# Designing a minibinder against the helical face of a bacterial regulator

A phenylalanine stands out on one helix of the target, an anaerobic benzoate catabolism transcriptional regulator from Microbacterium. Its aromatic ring lies among aliphatic side chains, with polar and charged residues nearby. All structures and binding effects described here come from computation, and none is an experimental observation.

The target sequence, possibly one domain of the full protein, is: MVDTERSSALAHVIKTFRTEHVKMSRKELAKRSGVNESTIQKIEDGRSPNPGIFTIAAIAVELGLDVTDLLRRRTGPLRPQSLPRPAAPKSADDS

The starting design, a 93-residue minibinder, is: GIAELRALLKGAHSLEEKALLYIRLLSLAIRNDDEVNLPPIIDEMREFIKEVRDEEGPEHADILKRVLKRLEERAKAKKAKKAAKKAKAKKKS

Co-folded model of the target and the binder:
Amino acid sequence: MVDTERSSALAHVIKTFRTEHVKMSRKELAKRSGVNESTIQKIEDGRSPNPGIFTIAAIAVELGLDVTDLLRRRTGPLRPQSLPRPAAPKSADDS
Amino acid sequence: GIAELRALLKGAHSLEEKALLYIRLLSLAIRNDDEVNLPPIIDEMREFIKEVRDEEGPEHADILKRVLKRLEERAKAKKAKKAAKKAKAKKKS
């Protein structure tokens, strides 16, 4: 039985928000955040399961994610929670 | 809460631990609308950012500066939303 819950929570959230919510390439995120594209790729692939606080903060700011929520999702014997909510609700359209 | 995080901050020995604790302090003060604790925490984080710049260089300091700016914007937005609700209630009810 494969336990993918630890590192995939962070990786999944970052990749999902980058590709589905913000719709930004890795190259563009790297440019905006100042984090090397290869570092972002490693995080998203689960190959960097415990990135430093500065790296997480840089990515979170550009993706509109809560830095504290991402930090809780770093590697360790943690069970994944539901996806964190964006800083602003997705369905907050004006009507 | 705030007092516990400040005690942890006093015992922290790495810049990464301090950065985490300042972000948690700010987030908590904003969530609680703690107008007494929020300004001194902001001032302390600004001084901490200078320390990071001196010890590790501008890259990490600039990251924390962006984080602080984003959290300040969140606090201002939350305060404005609260003030608008208060003004509406006062006028209507």
């Amino acid at each position: 039985m494969v336990d993918t819950e630890r590192s995939s929570a962070l990786a999944h959230v970052i990749k999902t928000f980058r590709t589905e919510h913000v719709k930004m390439s890795r190259k563009e995120l790297a440019k905006r955040s100042g984090v090397n594209e290869s570092t972002i790729q490693k995080i998203e692939d689960g190959r960097s399961p415990n990135p430093g606080i500065f790296t997480i903060a840089a990515i979170a700011v550009e993706l509109g994610l809560d830095v504290t929520d991402l930090l809780r999702r770093r590697t360790g014997p943690l069970r994944p929670q539901s996806l964190p909510r964006p800083a602003a609700p997705k369905s907050a359209d004006d009507s | 809460g705030i007092a516990e995080l400040r005690a942890l901050l006093k015992g922290a020995h790495s810049l990464e631990e301090k950065a985490l604790l300042y972000i948690r302090l700010l987030s908590l003060a904003i969530r609680n609308d703690d107008e007494v604790n929020l300004p001194p925490i902001i001032d302390e984080m600004r001084e901490f950012i200078k320390e990071v710049r001196d010890e590790e260089g501008p890259e990490h300091a600039d990251i924390l500066k962006r984080v602080l700016k984003r959290l300040e914007e969140r606090a201002k937005a939350k305060k404005a939303k609260k003030a608008a609700k208060k003004a509406k209630a006062k006028k209507k009810s």

The phenylalanine is target F54. The starting binder meets it and its neighbours with helices 2 and 4, and helix 4 runs on past target A57, A58 and V61. Residues belong to the binder unless marked as the target's. Each variant is built on, and compared with, the best design so far, called the current lead.

## The faces of helices 2 and 4

The first variant, I63K, replaces an isoleucine resting on target F54 and A58. The edit is predicted to be harmless but brings no gain, so the starting design remains the lead. Lysine keeps the F54 contact and loses A58, while the binder shifts and reaches target G34, A58 and E62 through other residues. These contacts may offset the loss.

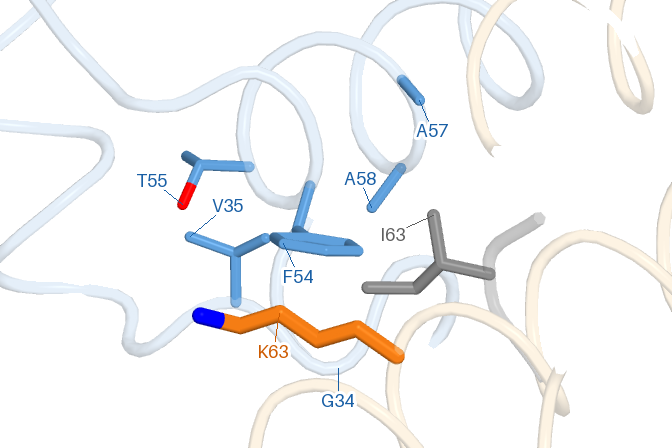
I63K near target F54, T55 and A58, with the old side chain in gray, the new one in orange and target residues in blue. Throughout, dashed lines are the polar contacts of just the one model drawn; the text goes by what most predictions agree on, which may be fewer bonds.

E16N, L64I and R66E together alter residues that touch target I53 and F54, F54 alone, and V61, respectively. This combination is predicted to be harmful. The binder cannot be placed reliably, and the cost cannot be assigned to any one edit.

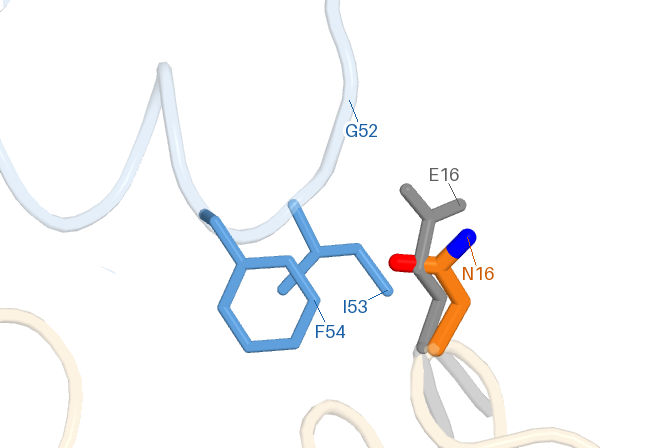
E16N beside target I53 and F54, with the variant laid onto the earlier pose.

The next variant carries A3R, H13K, R24N and E35Q. Of the old residues, only R24 reaches the target, grazing its T68. The set is predicted to be neutral and is not kept. N24 also grazes T68 and the others stay clear, which probably explains the tolerance.

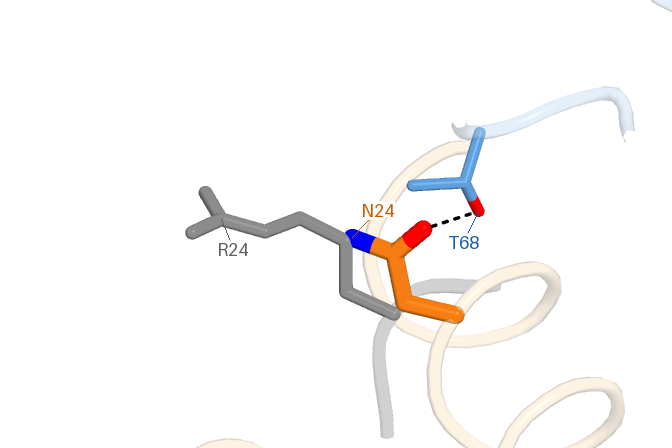
R24N near target T68.

I23M replaces an isoleucine lying against target V67. The prediction is again a harmless edit, and the lead stands. Methionine keeps that contact and extends to target A57, but the added reach brings no evident benefit.

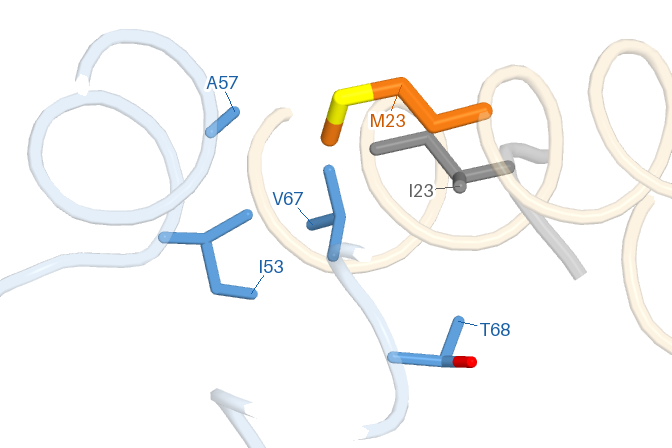
I23M among target I53, A57, V67 and T68.

## Target V61 and the flanking contacts

R66A, V67A and R70T shorten three helix 4 residues that all touch target V61. The binder's V67 also meets target A57, and R70 hydrogen-bonds to the V61 backbone. The variant is predicted to be very helpful and becomes the current lead. A67 and T70 now sit against V61, T70 hydrogen-bonds to target E62, and A66 brushes target R32, S33 and E62. The binder also resettles: its L71 gains target V61, L20 trades target I53 for V67, I23 leaves target V67, and I63 leaves F54 and meets target G34. Smaller side chains plausibly let the helix lie closer, although no edit is tested alone.

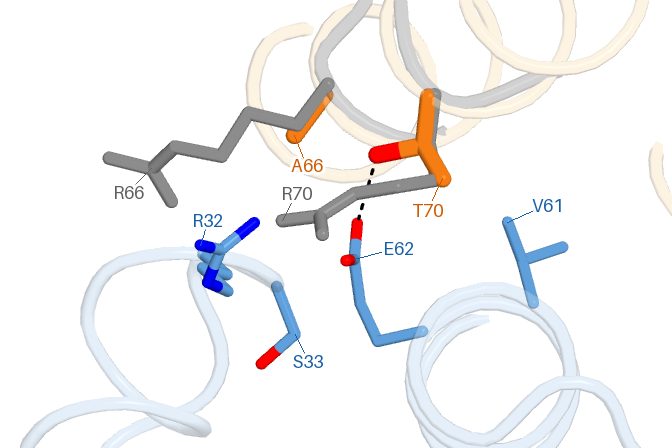
R66A and R70T near target R32, S33, V61 and E62, with the old binder laid onto the new pose.

H60V exchanges a histidine that leans on target F54. It is predicted to be harmful and is dropped. Valine still touches the ring, so the contacts do not explain the loss, though its branched side chain is generally less suited to a helix.

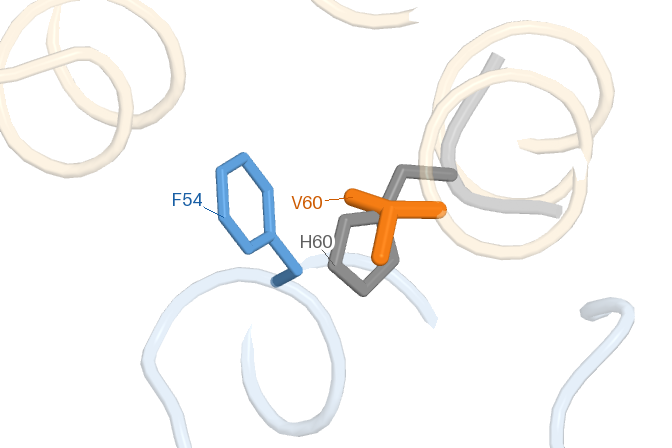
H60V beside target F54.

In the current lead, R24 hydrogen-bonds to target T68, and the next edit is R24S. Harm is predicted here too. Serine makes no lasting contact, probably because it is too short. The earlier tolerance of asparagine came in a design where R24 had no such bond to lose.

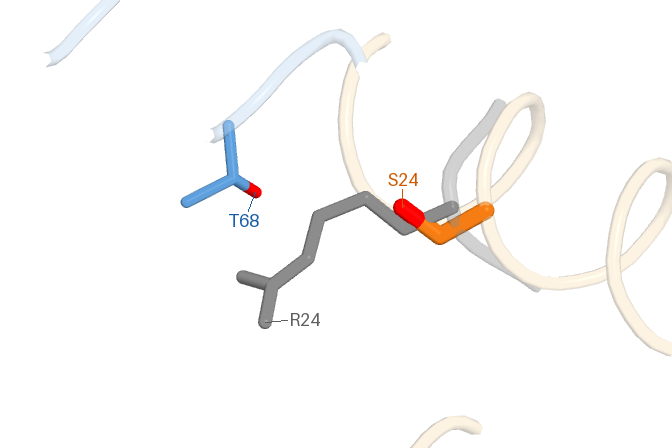
R24S near target T68.

E16W, E56M, L71M and R74Q involve both ends of the interface. E16 touches target I53 and F54, E56 skims F54, L71 rests on target V61, and R74 bonds to that residue's backbone. The variant is predicted to be severely harmful, and no dependable complex emerges. Crowding by tryptophan and loss of the arginine's bond are both possible causes.

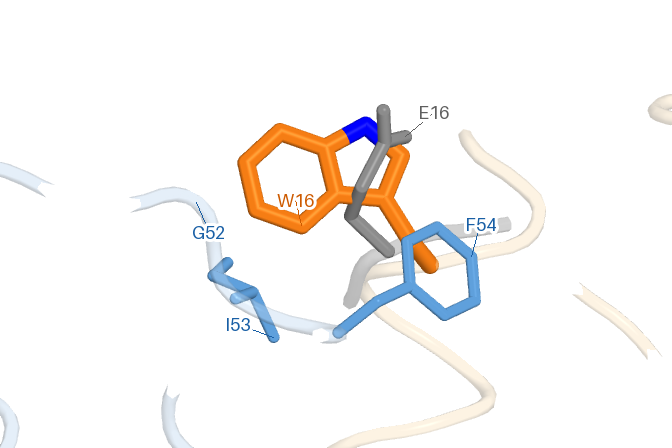
E16W beside target I53 and F54, with the variant laid onto the earlier pose.

## Along helix 4

I63L changes the branching of a residue that now touches only target G34. This edit is predicted to be helpful and is carried forward. Leucine retains G34 and adds target V35, F54 and A58. Branching one carbon farther from the backbone apparently lets it span the space between the target's loop and helix.

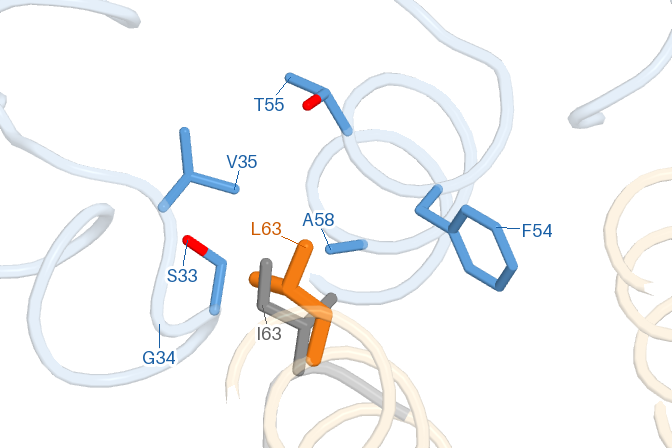
I63L among target G34, V35, F54 and A58.

L15M, L64F and L71T replace leucines that respectively skim target F54, press against it, and meet target V61. Their joint effect is predicted to be strongly harmful, leaving the binder's position uncertain. A second aromatic ring may crowd F54, or threonine may cover V61 poorly.

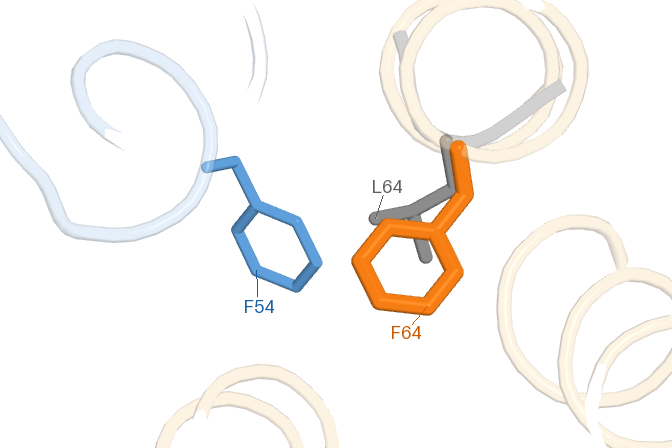
L64F beside target F54, with the variant laid onto the earlier pose.

The next variant combines A66M, A67M and T70V. The alanines touch target S33 and V61 respectively, while T70 meets V61 and bonds to target E62. The prediction is very harmful. M66 adds target R32 and M67 adds target A57 and A58, but valine has no hydroxyl for the E62 bond. I23 also loses target V61, and L63 loses A58. The methionines may wedge the helix outward, so their new contacts need not mean a better fit.

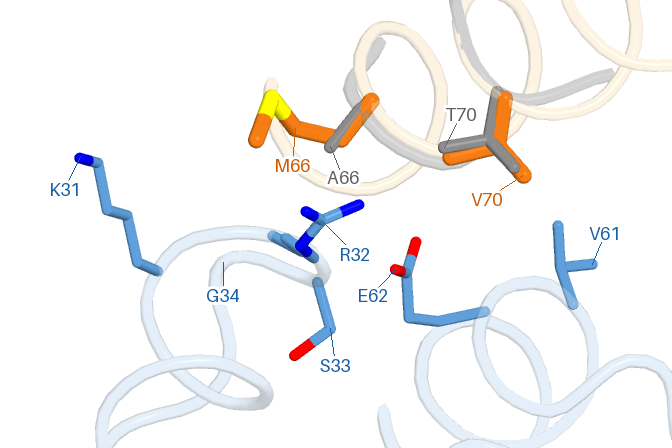
T70V and A66M near target R32, S33, V61 and E62.

A67Y alone replaces the alanine facing target V61. It is predicted to be highly harmful, with no credible binding arrangement. This single edit suggests that the space is too tight for a large side chain.

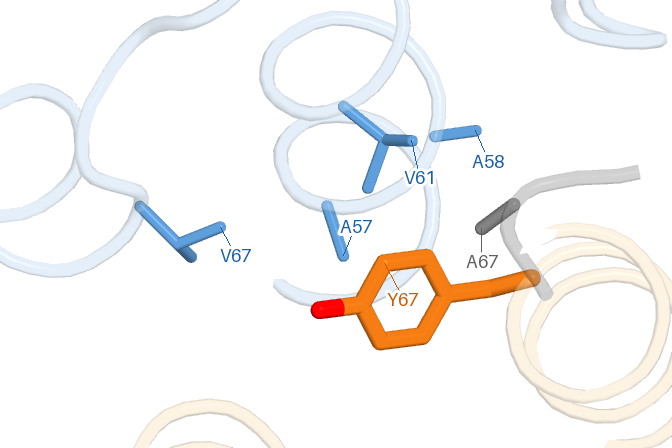
A67Y near target A57, A58, V61 and V67.

## The surroundings of target F54 and the edges of the site

L15N, L20V, H60D and L63K arrive together. L15 skims target F54, L20 touches target V67 and L71, H60 leans on F54, and L63 spans target G34, V35, F54 and A58. The set is predicted to be helpful and gives a new lead. K63 keeps all of those contacts but G34 and adds a hydrogen bond to target T55. N15 still skims F54, D60 stays against it and E56 settles onto it, while V20 retains only target V67.

Lysine offers both a greasy stem and a polar tip, which may suit this spot. It was merely neutral in the starting design, where it lacked the T55 bond, so any benefit probably depends on its surroundings, and the other edits may share the credit.

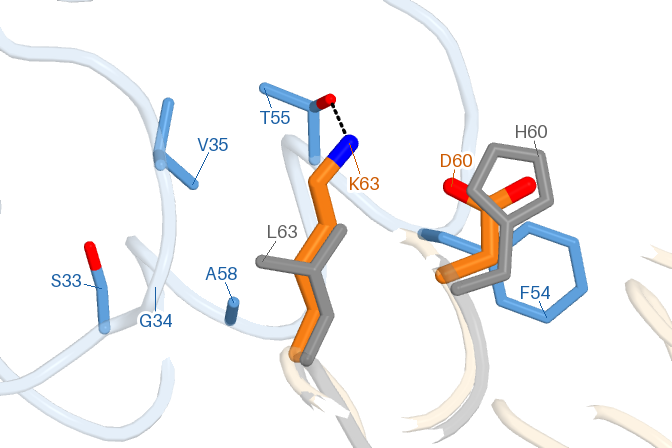
L63K and H60D near target V35, F54, T55 and A58.

G1S, R24H and E35Q alter two loop residues away from the target and an arginine that now only grazes target T68. The variant is predicted to be harmful and is set aside. H24 hydrogen-bonds to T68 and I23 gains target V67, so the contacts offer no explanation.

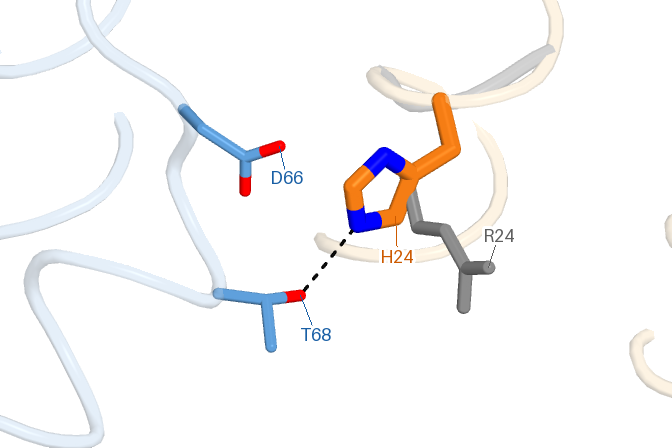
R24H near target D66 and T68.

N15S, E16D and E56R all concern target F54, which N15 skims and both glutamates touch; E16 also meets target I53. A harmful effect is predicted. S15 and R56 preserve the old contacts, but D16 keeps only I53, and a salt bridge from E73 to target R32 disappears. Aspartate may be too short to reach the ring, though it is not tested alone.

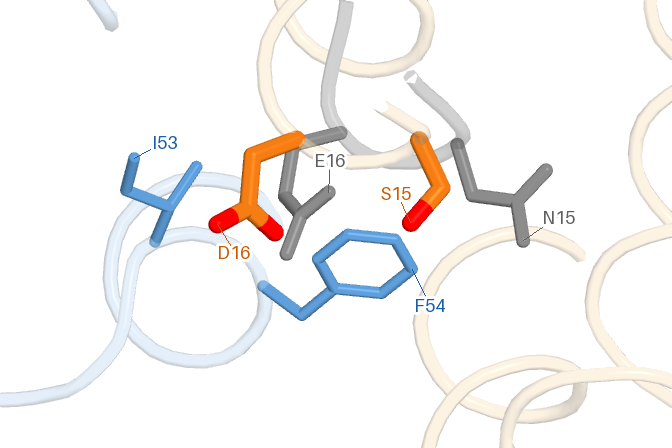
E16D and N15S beside target I53 and F54.

A19P, I23L, L64F and A67L change central residues: A19 and L64 meet target F54, I23 meets target A57 and V61, and A67 meets V61. Together they are predicted to be severely harmful, and the complex is poorly defined. Proline tends to disrupt helices, and added bulk at 64 and 67 could compound the damage.

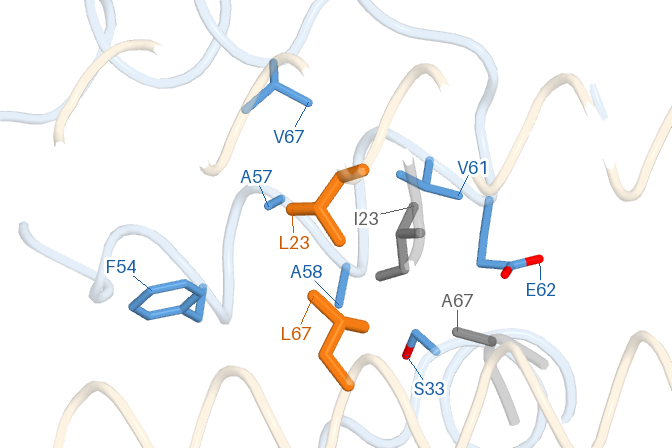
I23L and A67L near target A57, A58, V61 and V67.

Another variant carries A19V, E59Y, K63N and A67H. A19 touches target F54, E59 has no stable partner, K63 spans its pocket and bonds to target T55, and A67 faces target V61. Great harm is predicted, and the binder finds no settled position. Enlarging the alanines or shortening the lysine could each spoil the fit.

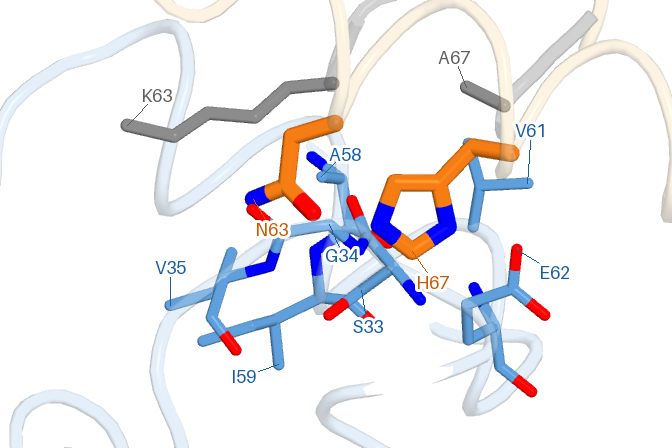
K63N and A67H near target V35, A58 and V61, with the variant laid onto the earlier pose.

E16L, V20A, V52H and E59D replace the glutamate on target I53 and F54, valines on target V67 and F54 respectively, and a glutamate without a partner. This set is predicted to be very harmful, again without a trustworthy complex. Disturbed packing around F54 is a plausible cause, as is reduced cover of target V67.

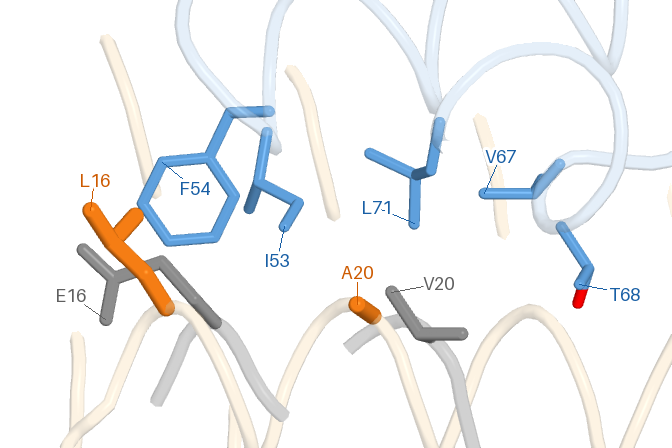
E16L and V20A near target I53, F54, V67 and L71.

## What the target asks of a binder

The best design overall carries L15N, L20V, H60D, I63K, R66A, V67A and R70T. It is predicted to bind far better than the start, and its interface is modelled with confidence.

Its sequence is: GIAELRALLKGAHSNEEKAVLYIRLLSLAIRNDDEVNLPPIIDEMREFIKEVRDEEGPEDADKLKAALKTLEERAKAKKAKKAAKKAKAKKKS

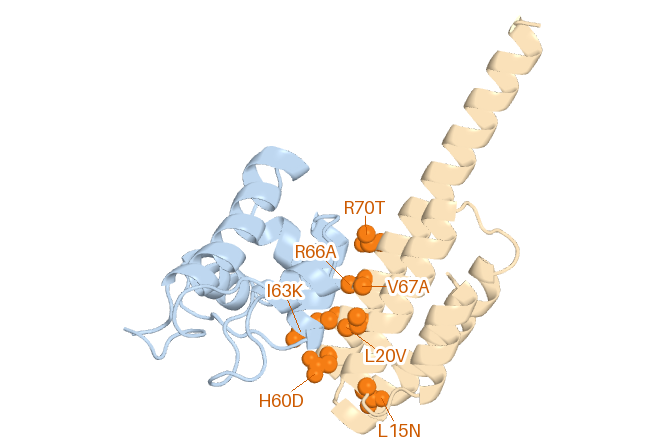
The final complex, with the target in pale blue, the binder in pale orange and side chains that differ from the start as orange spheres.

The predictions favor a binder that encloses target F54 with non-aromatic side chains, here E16, A19, V52, E56, D60, K63 and L64. Position 63 suits a side chain long enough to bridge target V35, F54 and A58, either leucine or a lysine that can also bond to target T55. Aliphatic residues at 20 and 23 cover target V67, A57 and V61.

Near target V61, the predictions favor small residues: alanine at 66 and 67, and threonine at 70 with a hydroxyl for target E62. Beyond them, L71 covers V61, E73 pairs with target R32, and R74 bonds to the backbone of target V61 and E62.

The clearest thing to avoid is bulk at 67, since every enlargement of that alanine appears in a variant predicted to be much worse. Valine at 60 is also disfavored, as is serine at 24 when arginine there bonds to target T68. Replacing E16, A19 or L64 looks risky, although that evidence comes only from combined edits.